Antibody Fv designs against a bacterial SWIM zinc finger protein

The target was a bacterial protein of the SWIM zinc finger family, possibly a single domain of it, and the binder was an antibody Fv.

Target sequence: MDLMTFIGKSSEANIGKAIREFSFRPPRVEIVEERENLVKAYVSTSEGGNFAVMLSEDTASCGCRDNFQKGEICKHILVLVFHLIKERNP

Starting design: VH: DVQLQQSGAELVRPGASVKLSCKASGYNFTDLNVHWVKQTPVHGLEWIGAIALFFNVNAYSQKFKGKATKTADKSSSTAYMELRSLTSEDSAVYYCTIEIHGQNYLLYWGQGTLVTVSS VL: DIVMTQSPKSMSMSVGERVTLSCKASENIGNDLSWYQQKPEQSPKLLIYGASNRHTGVPDRFTGSGSATDFTLTLSSVQAEDLADYYCGQKDPESFTFGAGTKLELK

Folding the sequences together gives this model.
């Protein structure tokens, strides 16, 4: 799974918001399943909510309004991506 | 245990700039958020800003935007703060202090650097 | 910005007395409050995080309590080594705010 693919599908605004949230108020990430081409996790942000997030090979989903209703790569997806990048390359 | 070593005291003239340093050791540098805090007898502890080192992202107190600039050098594990256009109001002790990424409190504190601005 | 108001500004106490310090936030901050101790000629040190959790090595005579907007730091029995300035602090995501501090003096 190429994590950079999800960043590339995101808007500059959403990337900027996710970078700042990850940097100053990192969400809690609970990995439920992690395989080469599949990650399932729960992501909790400081604003509340505990969202189920899934990354598969080239698709991502989240139960939040921005993804579920609008189809955007939301900040919850991006924060999971940043979390995984940090874990794999400290 | 993070150890913080701050640069030595500075005596400077009004209008000059000064660059303070804070060397961190004992932890993965990019997992740290480095905060800077000003202390005077009149105002007590005042937060200047923080730099989150994983993405090298700055946040500043509104009061100190334009006065302070924060940077870091990963290869030397050193954070820096430059204060520009110094006035007597900038005379203070300046601390660097550490928030471990995501913890929301200031855990380790440097020894402080005294800056004296005088004509 | 959130304003943190500490009271009293100072107090004088005898060894063994119970001390209560107040810190009030201008808006609901949940339990995102920390307390710091600064002894004369020393750097501040963390005492309490998350409103009520003692940092490692902090004596159990120090108790933090409160939530939302009203927080207290209580010393059950003041010791001579507790003479210091005490600050509360709060992190909003991209900022940090200290109270003005409370000076604790020994009679």
């Amino acid at each position: 799974m190429d994590l950079m693919t999800f960043i590339g599908k995101s808007s500059e605004a959403n990337i900027g918001k996710a970078i700042r949230e990850f940097s100053f108020r990192p969400p809690r990430v609970e990995i439920v399943e992690e395989r080469e081409n599949l990650v399932k996790a729960y992501v909790s942000t400081s604003e509340g909510g505990n969202f189920a997030v899934m990354l598969s090979e080239d698709t991502a989903s989240c139960g939040c309004r921005d993804n579920f209703q609008k189809g955007e790569i939301c900040k919850h997806i991006l924060v999971l991506v940043f979390h995984l990048i940090k874990e794999r390359n400290p | 245990d993070v150890q913080l070593q701050q640069s030595g005291a500075e005596l400077v003239r009004p209008g000059a700039s000064v660059k303070l340093s804070c060397k961190a050791s004992g932890y993965n540098f990019t997992d740290l958020n480095v905060h800077w805090v000003k202390q005077t007898p009149v105002h007590g502890l005042e937060w200047i800003g923080a730099i989150a080192l994983f993405f090298n992202v700055n946040a500043y107190s509104q009061k100190f935007k334009g006065k302070a600039t924060k940077t870091a050098d990963k290869s030397s594990s050193t954070a820096y703060m430059e204060l520009r256009s110094l006035t007597s109001e900038d005379s203070a002790v300046y601390y660097c202090t550490i928030e471990i990424h995501g913890q929301n409190y200031l855990l380790y504190w440097g020894q402080g650097t005294l800056v004296t601005v005088s004509s | 910005d959130i304003v943190m108001t500490q009271s009293p500004k100072s107090m004088s106490m005898s060894v063994g007395e119970r001390v209560t310090l107040s810190c009030k936030a201008s808006e609901n901050i949940g339990n995102d409050l920390s307390w710091y101790q600064q002894k004369p000629e020393q750097s501040p040190k963390l005492l309490i995080y998350g409103a009520s959790n003692r940092h490692t090595g902090v004596p159990d005579r120090f108790t933090g309590s409160g939530s939302a907007t009203d927080f207290t730091l209580t010393l059950s029995s003041v010791q001579a080594e507790d003479l210091a300035d005490y600050y509360c602090g709060q992190k909003d995501p991209e900022s940090f705010t200290f109270g003005a501090g409370t000076k604790l003096e020994l009679k």

Numbering is sequential along each chain. Binder residues are marked heavy or light, and unmarked residues belong to the target.

The starting site comprised a helical stretch from Ile19 to Phe24, the following loop residues Arg25 and Pro26, and Phe82 and Lys86 in a helix near the C-terminus. CDR-H2 covered the nonpolar residues, and CDR-H3 lay against Phe22, Ser23 and Pro26. CDR-H1 reached Ser23 and Lys86, while CDR-L3 met Arg20, Phe24 and Arg25.

Each trial was made on the best design up to that point, the current lead, and compared with it. All structures and outcomes came from computational prediction, and nothing was measured in an experiment.

Trial 1. Light D92S/P93L improved the modelled interface. In CDR-L3, light Pro93 had packed against Arg25, and the leucine extended that contact to Glu21. Light Asp92 had only grazed Arg25, and the serine made no lasting contact. Heavy His101 exchanged its hydrogen bond to Lys86 for packing against it. The leucine's longer reach may have helped, although the two edits were not separated. Both were carried into the current lead.

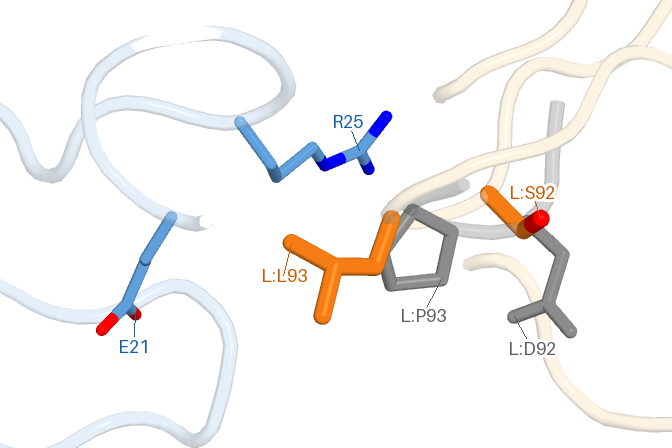
Light P93L and D92S beside target Glu21 and Arg25, with old side chains in gray, new ones in orange and target residues in blue. The close-ups each come from a single predicted structure, whose polar contacts are dashed; the text goes by what most predictions agree on, which may be fewer bonds.

Trial 2. Heavy D31I made predicted binding much weaker. Heavy Asp31 in CDR-H1 had formed a salt bridge with Lys86, which the isoleucine scarcely reached. Heavy His101 recovered its hydrogen bond to Lys86 but stopped packing on Ser23. A purely nonpolar side chain probably offered too little to this charged edge of the site. The aspartate was retained.

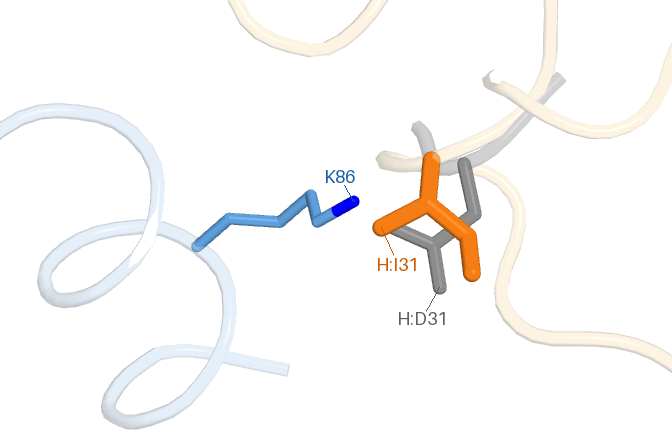
Heavy D31I beside target Lys86.

Trial 3. Light L93R came out far behind in the prediction. The leucine's packing on Glu21 and Arg25 was lost, the arginine found no steady partner, and the Fv adopted a different pose. Repulsion from Arg25 was a plausible cause, though the altered pose could not confirm it. The current lead was unchanged.

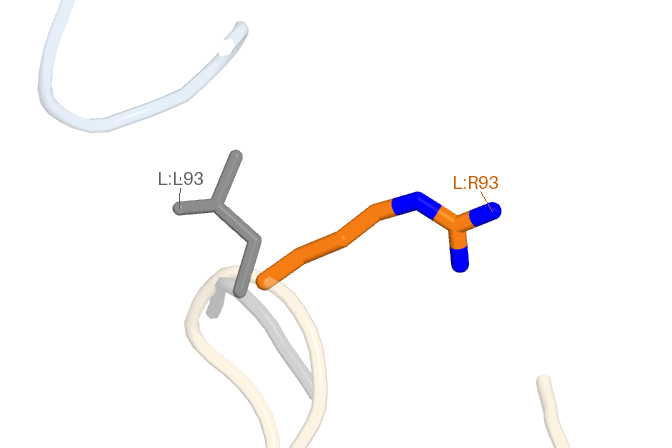
Light L93R, with the old binder laid onto the new pose and no target residue near enough to draw.

Trial 4. With heavy N58Q/light E94Y, the modelled interface deteriorated sharply. No reliable pose was obtained, so the new contacts were unknown. Heavy Asn58 in CDR-H2 had bonded to Arg20 through its backbone, which glutamine could in principle also do. Light Glu94 in CDR-L3 had packed on Arg20 and Phe24 and formed a salt bridge with Arg20. Removal of that charge was the likelier cause, but it was not tested alone. Neither edit was kept.

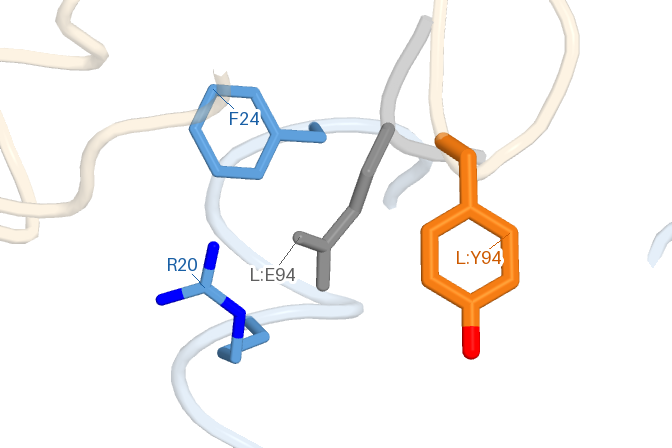
Light E94Y laid onto the earlier design's pose, with target Arg20 and Phe24.

Trial 5. Heavy N33V/F54G/N58Y with light L93I gave much weaker predicted binding. In CDR-H1, heavy Val33 packed on Phe24 but could not replace the asparagine's hydrogen bond to the Ser23 backbone. In CDR-H2, heavy Gly54 gave up the phenylalanine's packing on Phe22 and Lys86, while heavy Tyr58 preserved the backbone bond to Arg20. Light Ile93 reached Arg25 but not Glu21. The missing ring and hydrogen bond probably outweighed minor gains elsewhere, although no single edit could be blamed. The set was discarded.

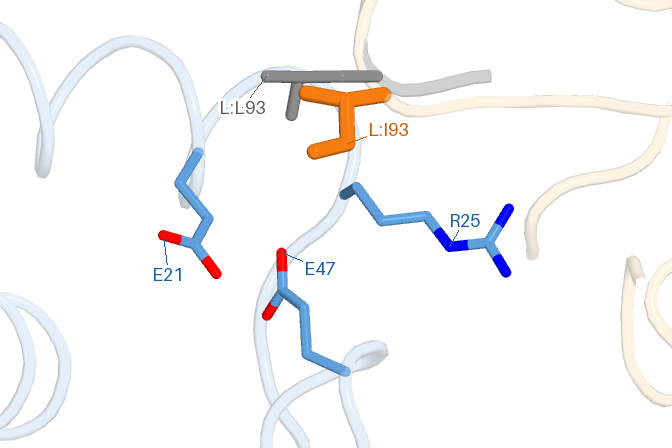
Light L93I near target Glu21, Arg25 and Glu47.

Trial 6. Heavy F55R left the design far behind in the prediction. Heavy Phe55 in CDR-H2 had packed against Ile19, Phe22 and Phe82, a hydrophobic patch spanning both helices. The arginine variant could not be placed with confidence. Burying a charge against these side chains would be costly, which likely explained the result. The phenylalanine stayed.

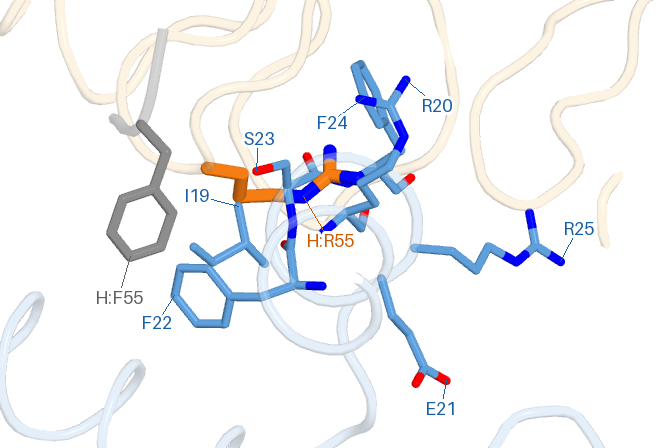
Heavy F55R laid onto the earlier design's pose, with target residues Ile19 through Arg25.

Trial 7. For heavy N33I/light D32Y, predicted binding was weaker. The edits removed two polar links: the hydrogen bond from heavy Asn33 to the Ser23 backbone, and a salt bridge between light Asp32 in CDR-L1 and Arg25. The Fv took another pose, in which the isoleucine packed on Phe68 and the tyrosine brushed Gly71. One or both links may therefore have helped hold the original orientation. The edits were dropped.

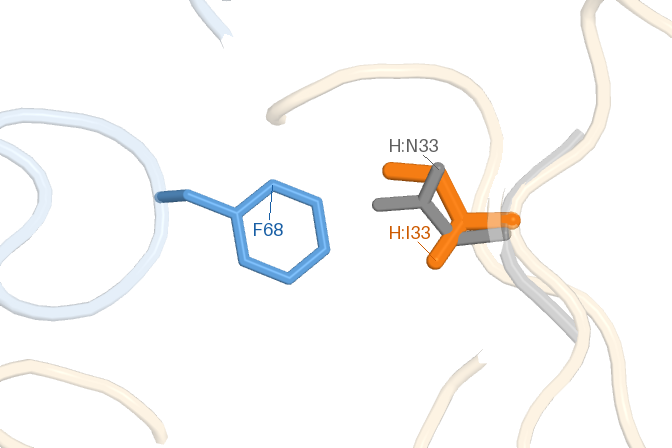
Heavy N33I near target Phe68, with the old binder laid onto the new pose.

Trial 8. Heavy D31H came out ahead in the prediction. The salt bridge to Lys86 was given up, but the histidine packed on Lys86 and Pro90 and hydrogen-bonded to the Asn89 backbone. Heavy Asn28 also gained a bond to that backbone, and heavy His101 regained its bond to Lys86. Unlike isoleucine, histidine combines a flat packing surface with polar nitrogens, which apparently let it engage the target's C-terminal tail. This variant became the current lead.

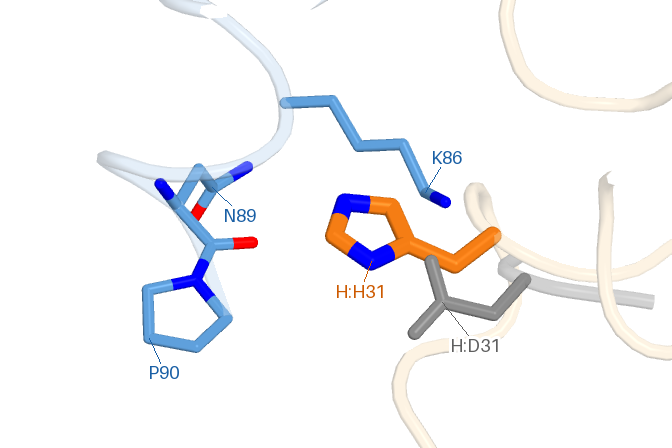
Heavy D31H with target Lys86, Asn89 and Pro90.

Trial 9. The modelled interface deteriorated with light D32R/L93I. Light Arg32 placed a positive charge next to Arg25, where the aspartate had formed a salt bridge. Light Ile93 packed on Arg25, as the leucine did in the current lead. The switch from attraction to repulsion was thus the more likely explanation, though the isoleucine may have contributed. Neither edit went forward.

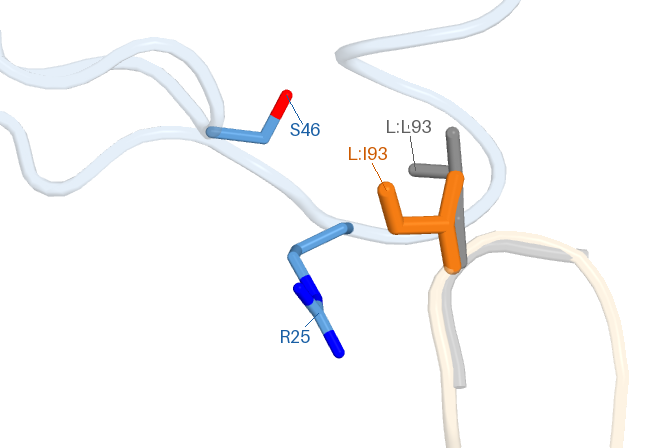
Light L93I near target Arg25 and Ser46.

Trial 10. Heavy F54Q weakened predicted binding. In the current lead, heavy Phe54 packed on Phe22, Ile85 and Lys86. The glutamine kept the Lys86 contact and added a hydrogen bond to the Phe82 backbone, but it lost both hydrophobic partners. Heavy Val57 gained packing on Arg20. The new contacts apparently did not compensate for the aromatic ring, and the edit was rejected.

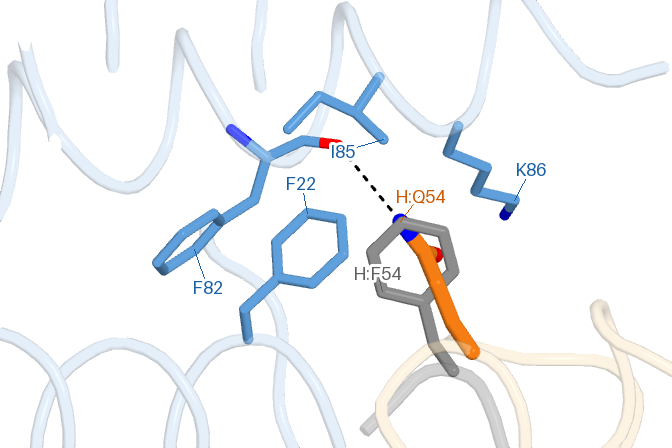
Heavy F54Q among target Phe22, Phe82, Ile85 and Lys86.

Trial 11. Heavy A50I/F55E/N58W/G102W fell far behind in the prediction. The variant had no dependable pose. Heavy Ala50 in CDR-H2 and heavy Gly102 in CDR-H3 had lightly touched Phe24 and Pro26, respectively, so larger residues may have crowded the interface. Heavy Asn58 had bonded to Arg20 through its backbone. Heavy Glu55 put a charge where the phenylalanine had covered the hydrophobic patch, echoing trial 6, but the four effects could not be separated. None was retained.

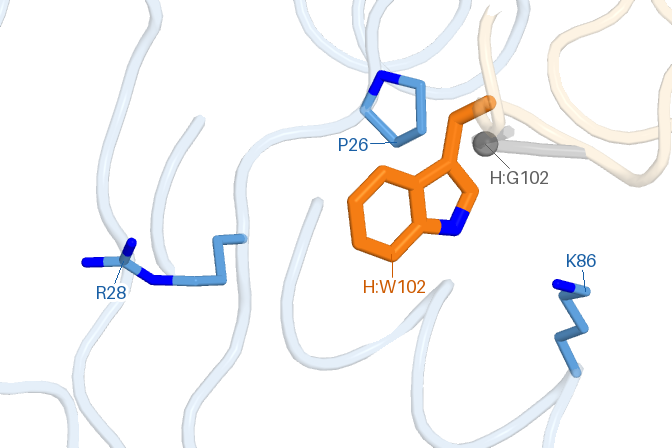
Heavy G102W laid onto the earlier design's pose, with target Pro26, Arg28 and Lys86.

Trial 12. Predicted binding was weaker with light S92W. The serine had made only slight contact with Arg25, and the tryptophan made no consistent contact with the target. The salt bridge between light Asp32 and Arg25 also disappeared. The bulky ring may have disturbed that nearby pair while adding no packing of its own. The serine was kept.

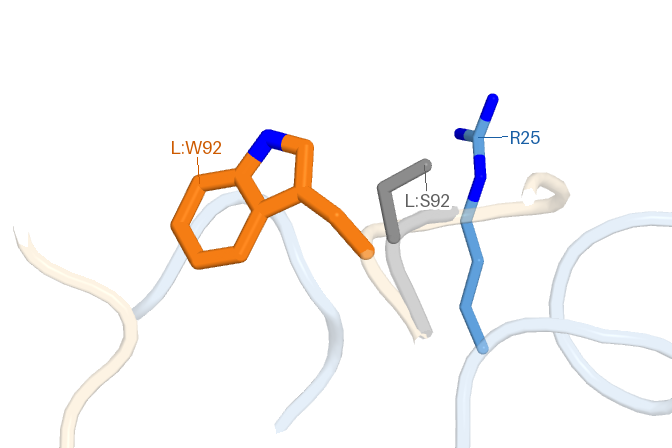
Light S92W near target Arg25.

Trial 13. Heavy V57Y caused the modelled interface to deteriorate. The valine in CDR-H2 had packed on Phe24, whereas the tyrosine lay against Ile19, Arg20 and Ser23. Heavy Ala50 and light Lys91 gained packing on Phe24. However, heavy Asn58 lost its backbone bond to Arg20, heavy His101 its packing on Ser23, and light Leu93 its packing on Arg25. The larger side chain seemed to gain contacts by unsettling others, and the current lead stood.

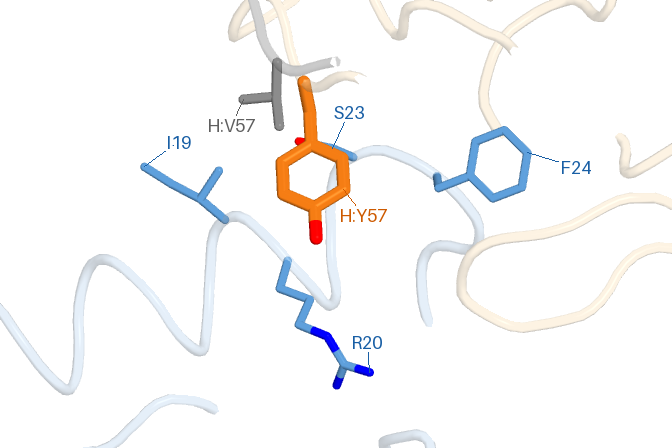
Heavy V57Y with target Ile19, Arg20, Ser23 and Phe24.

Trial 14. Heavy F55M/N58W/N104E with light K91Y came out behind in the prediction. Heavy Met55 still packed on Ile19 and Phe82 but lost Phe22, and heavy Trp58 retained the backbone bond to Arg20. In CDR-H3, heavy Glu104 formed a salt bridge with Arg25, where the asparagine had only skimmed Phe24. In CDR-L3, light Tyr91 kept the lysine's hydrogen bonds to Phe24 and Arg25 and added packing on Phe24. Heavy Asn28 lost its bond to Asn89. With both gains and losses, the contacts did not clearly explain the outcome. The set was not adopted.

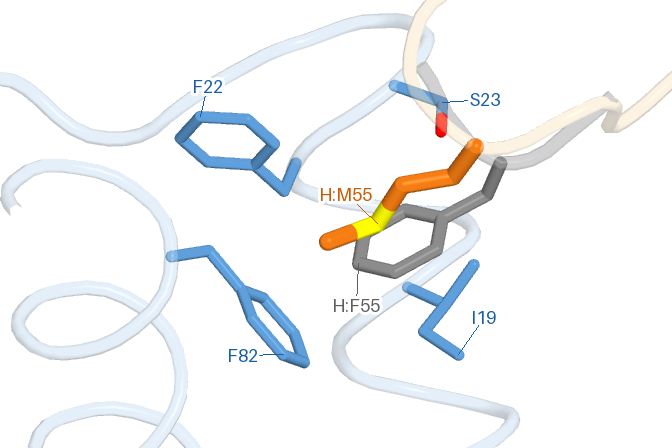
Heavy F55M with target Ile19, Phe22, Ser23 and Phe82.

Trial 15. Heavy A52N/V57L made the modelled interface much worse. No convincing pose emerged. Both CDR-H2 residues had packed on Phe24, and heavy Ala52 also on Ser23. Each replacement was larger, and the asparagine was polar as well, so crowding at this close-fitting spot was a reasonable inference. The edits were not tested separately, and both were discarded.

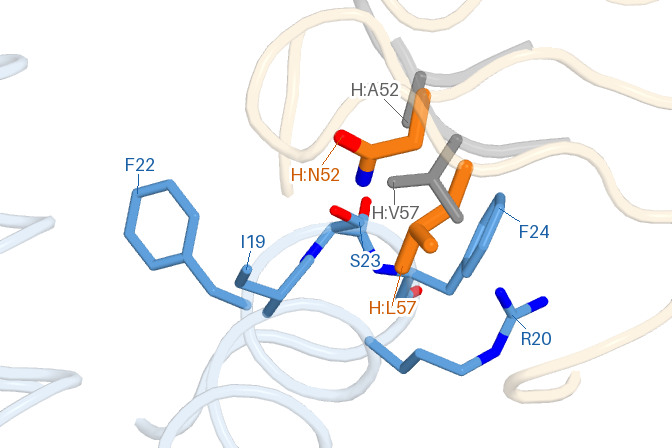
Heavy V57L and A52N laid onto the earlier design's pose, with target Ile19, Arg20, Phe22, Ser23 and Phe24.

Trial 16. Heavy N56I/N104M with light I29V/L93Q gave stronger predicted binding. Heavy Met104 packed on Arg25, replacing the asparagine's marginal contact with Phe24. Light Gln93 traded the leucine's packing on Arg25 for glancing contacts with Glu21, Phe24, Arg25 and Ser46, and light Ser92 gained a backbone hydrogen bond to Arg25. Heavy position 56 in CDR-H2 and light position 29 in CDR-L1 had no steady target contact before or after. A closer fit around Arg25 may have been responsible, but no edit was isolated. All four entered the current lead.

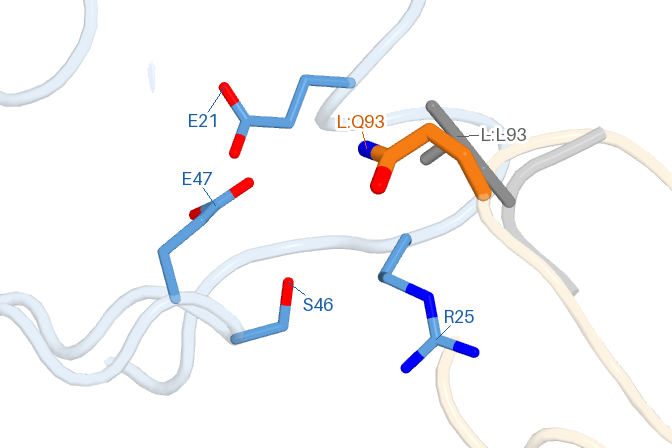
Light L93Q near target Glu21, Arg25, Ser46 and Glu47.

Trial 17. With light K91G, the design came out behind in the prediction. The lysine had hydrogen-bonded to the Phe24 backbone and, through its own backbone, to Arg25. Glycine held neither contact, and light Ser92 lost its bond to Arg25 too, although heavy Val57 gained packing on Ser23. Removing the side chain probably both eliminated a bond and loosened CDR-L3. The lysine was retained.

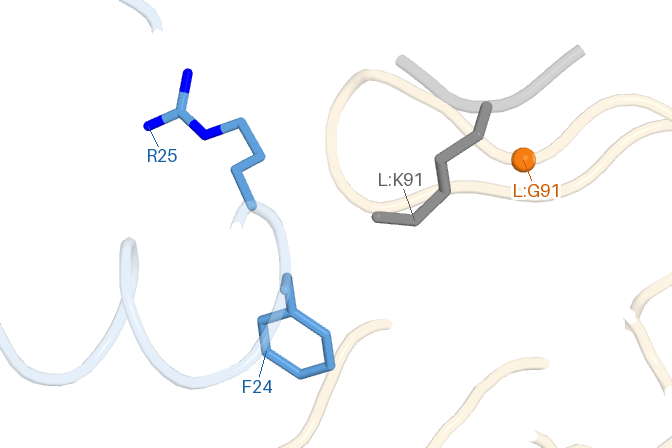
Light K91G near target Phe24 and Arg25.

The best design overall was that of trial 16, which carried heavy D31H/N56I/N104M and light I29V/D92S/P93Q relative to the start. It came out far ahead of the starting design in the prediction, and its interface was modelled with confidence.

Final design: VH: DVQLQQSGAELVRPGASVKLSCKASGYNFTHLNVHWVKQTPVHGLEWIGAIALFFIVNAYSQKFKGKATKTADKSSSTAYMELRSLTSEDSAVYYCTIEIHGQMYLLYWGQGTLVTVSS VL: DIVMTQSPKSMSMSVGERVTLSCKASENVGNDLSWYQQKPEQSPKLLIYGASNRHTGVPDRFTGSGSATDFTLTLSSVQAEDLADYYCGQKSQESFTFGAGTKLELK

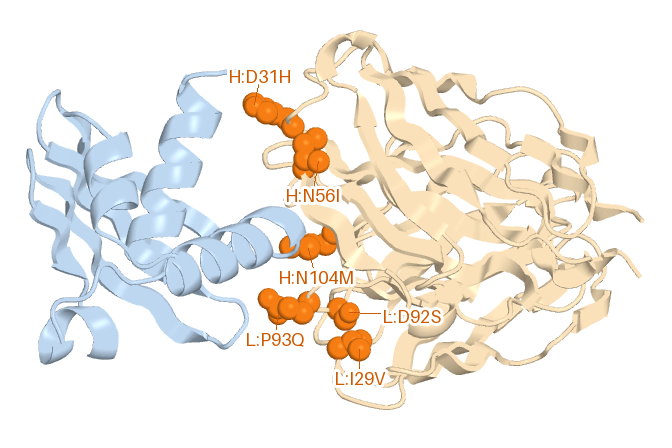
The whole final complex, with the target in pale blue, the binder in pale orange and side chains that differ from the start as orange spheres.

The predictions favored a hydrophobic core supplied by CDR-H2: phenylalanines at heavy 54 and 55 over Ile19, Phe22, Phe82 and Ile85, with compact heavy Ala52 and Val57 against Phe24. At the C-terminal edge they favored heavy His31, able both to pack and to hydrogen-bond, over aspartate and especially isoleucine. Heavy Asn33, heavy His101 and light Lys91 bonded to the target backbone from Phe22 to Phe24, although only light Lys91 was edited alone.

Around the target's arginines, the favored designs kept acidic partners, light Asp32 for Arg25 and light Glu94 for Arg20, with a small residue at light 92 and uncharged ones at light 93 and heavy 104. Much of that evidence came from combined edits. The predictions argued against charge on the hydrophobic patch, arginine at light 32 or 93, added bulk at heavy 57 or light 92, and replacing side chains that packed or hydrogen-bonded with glycine.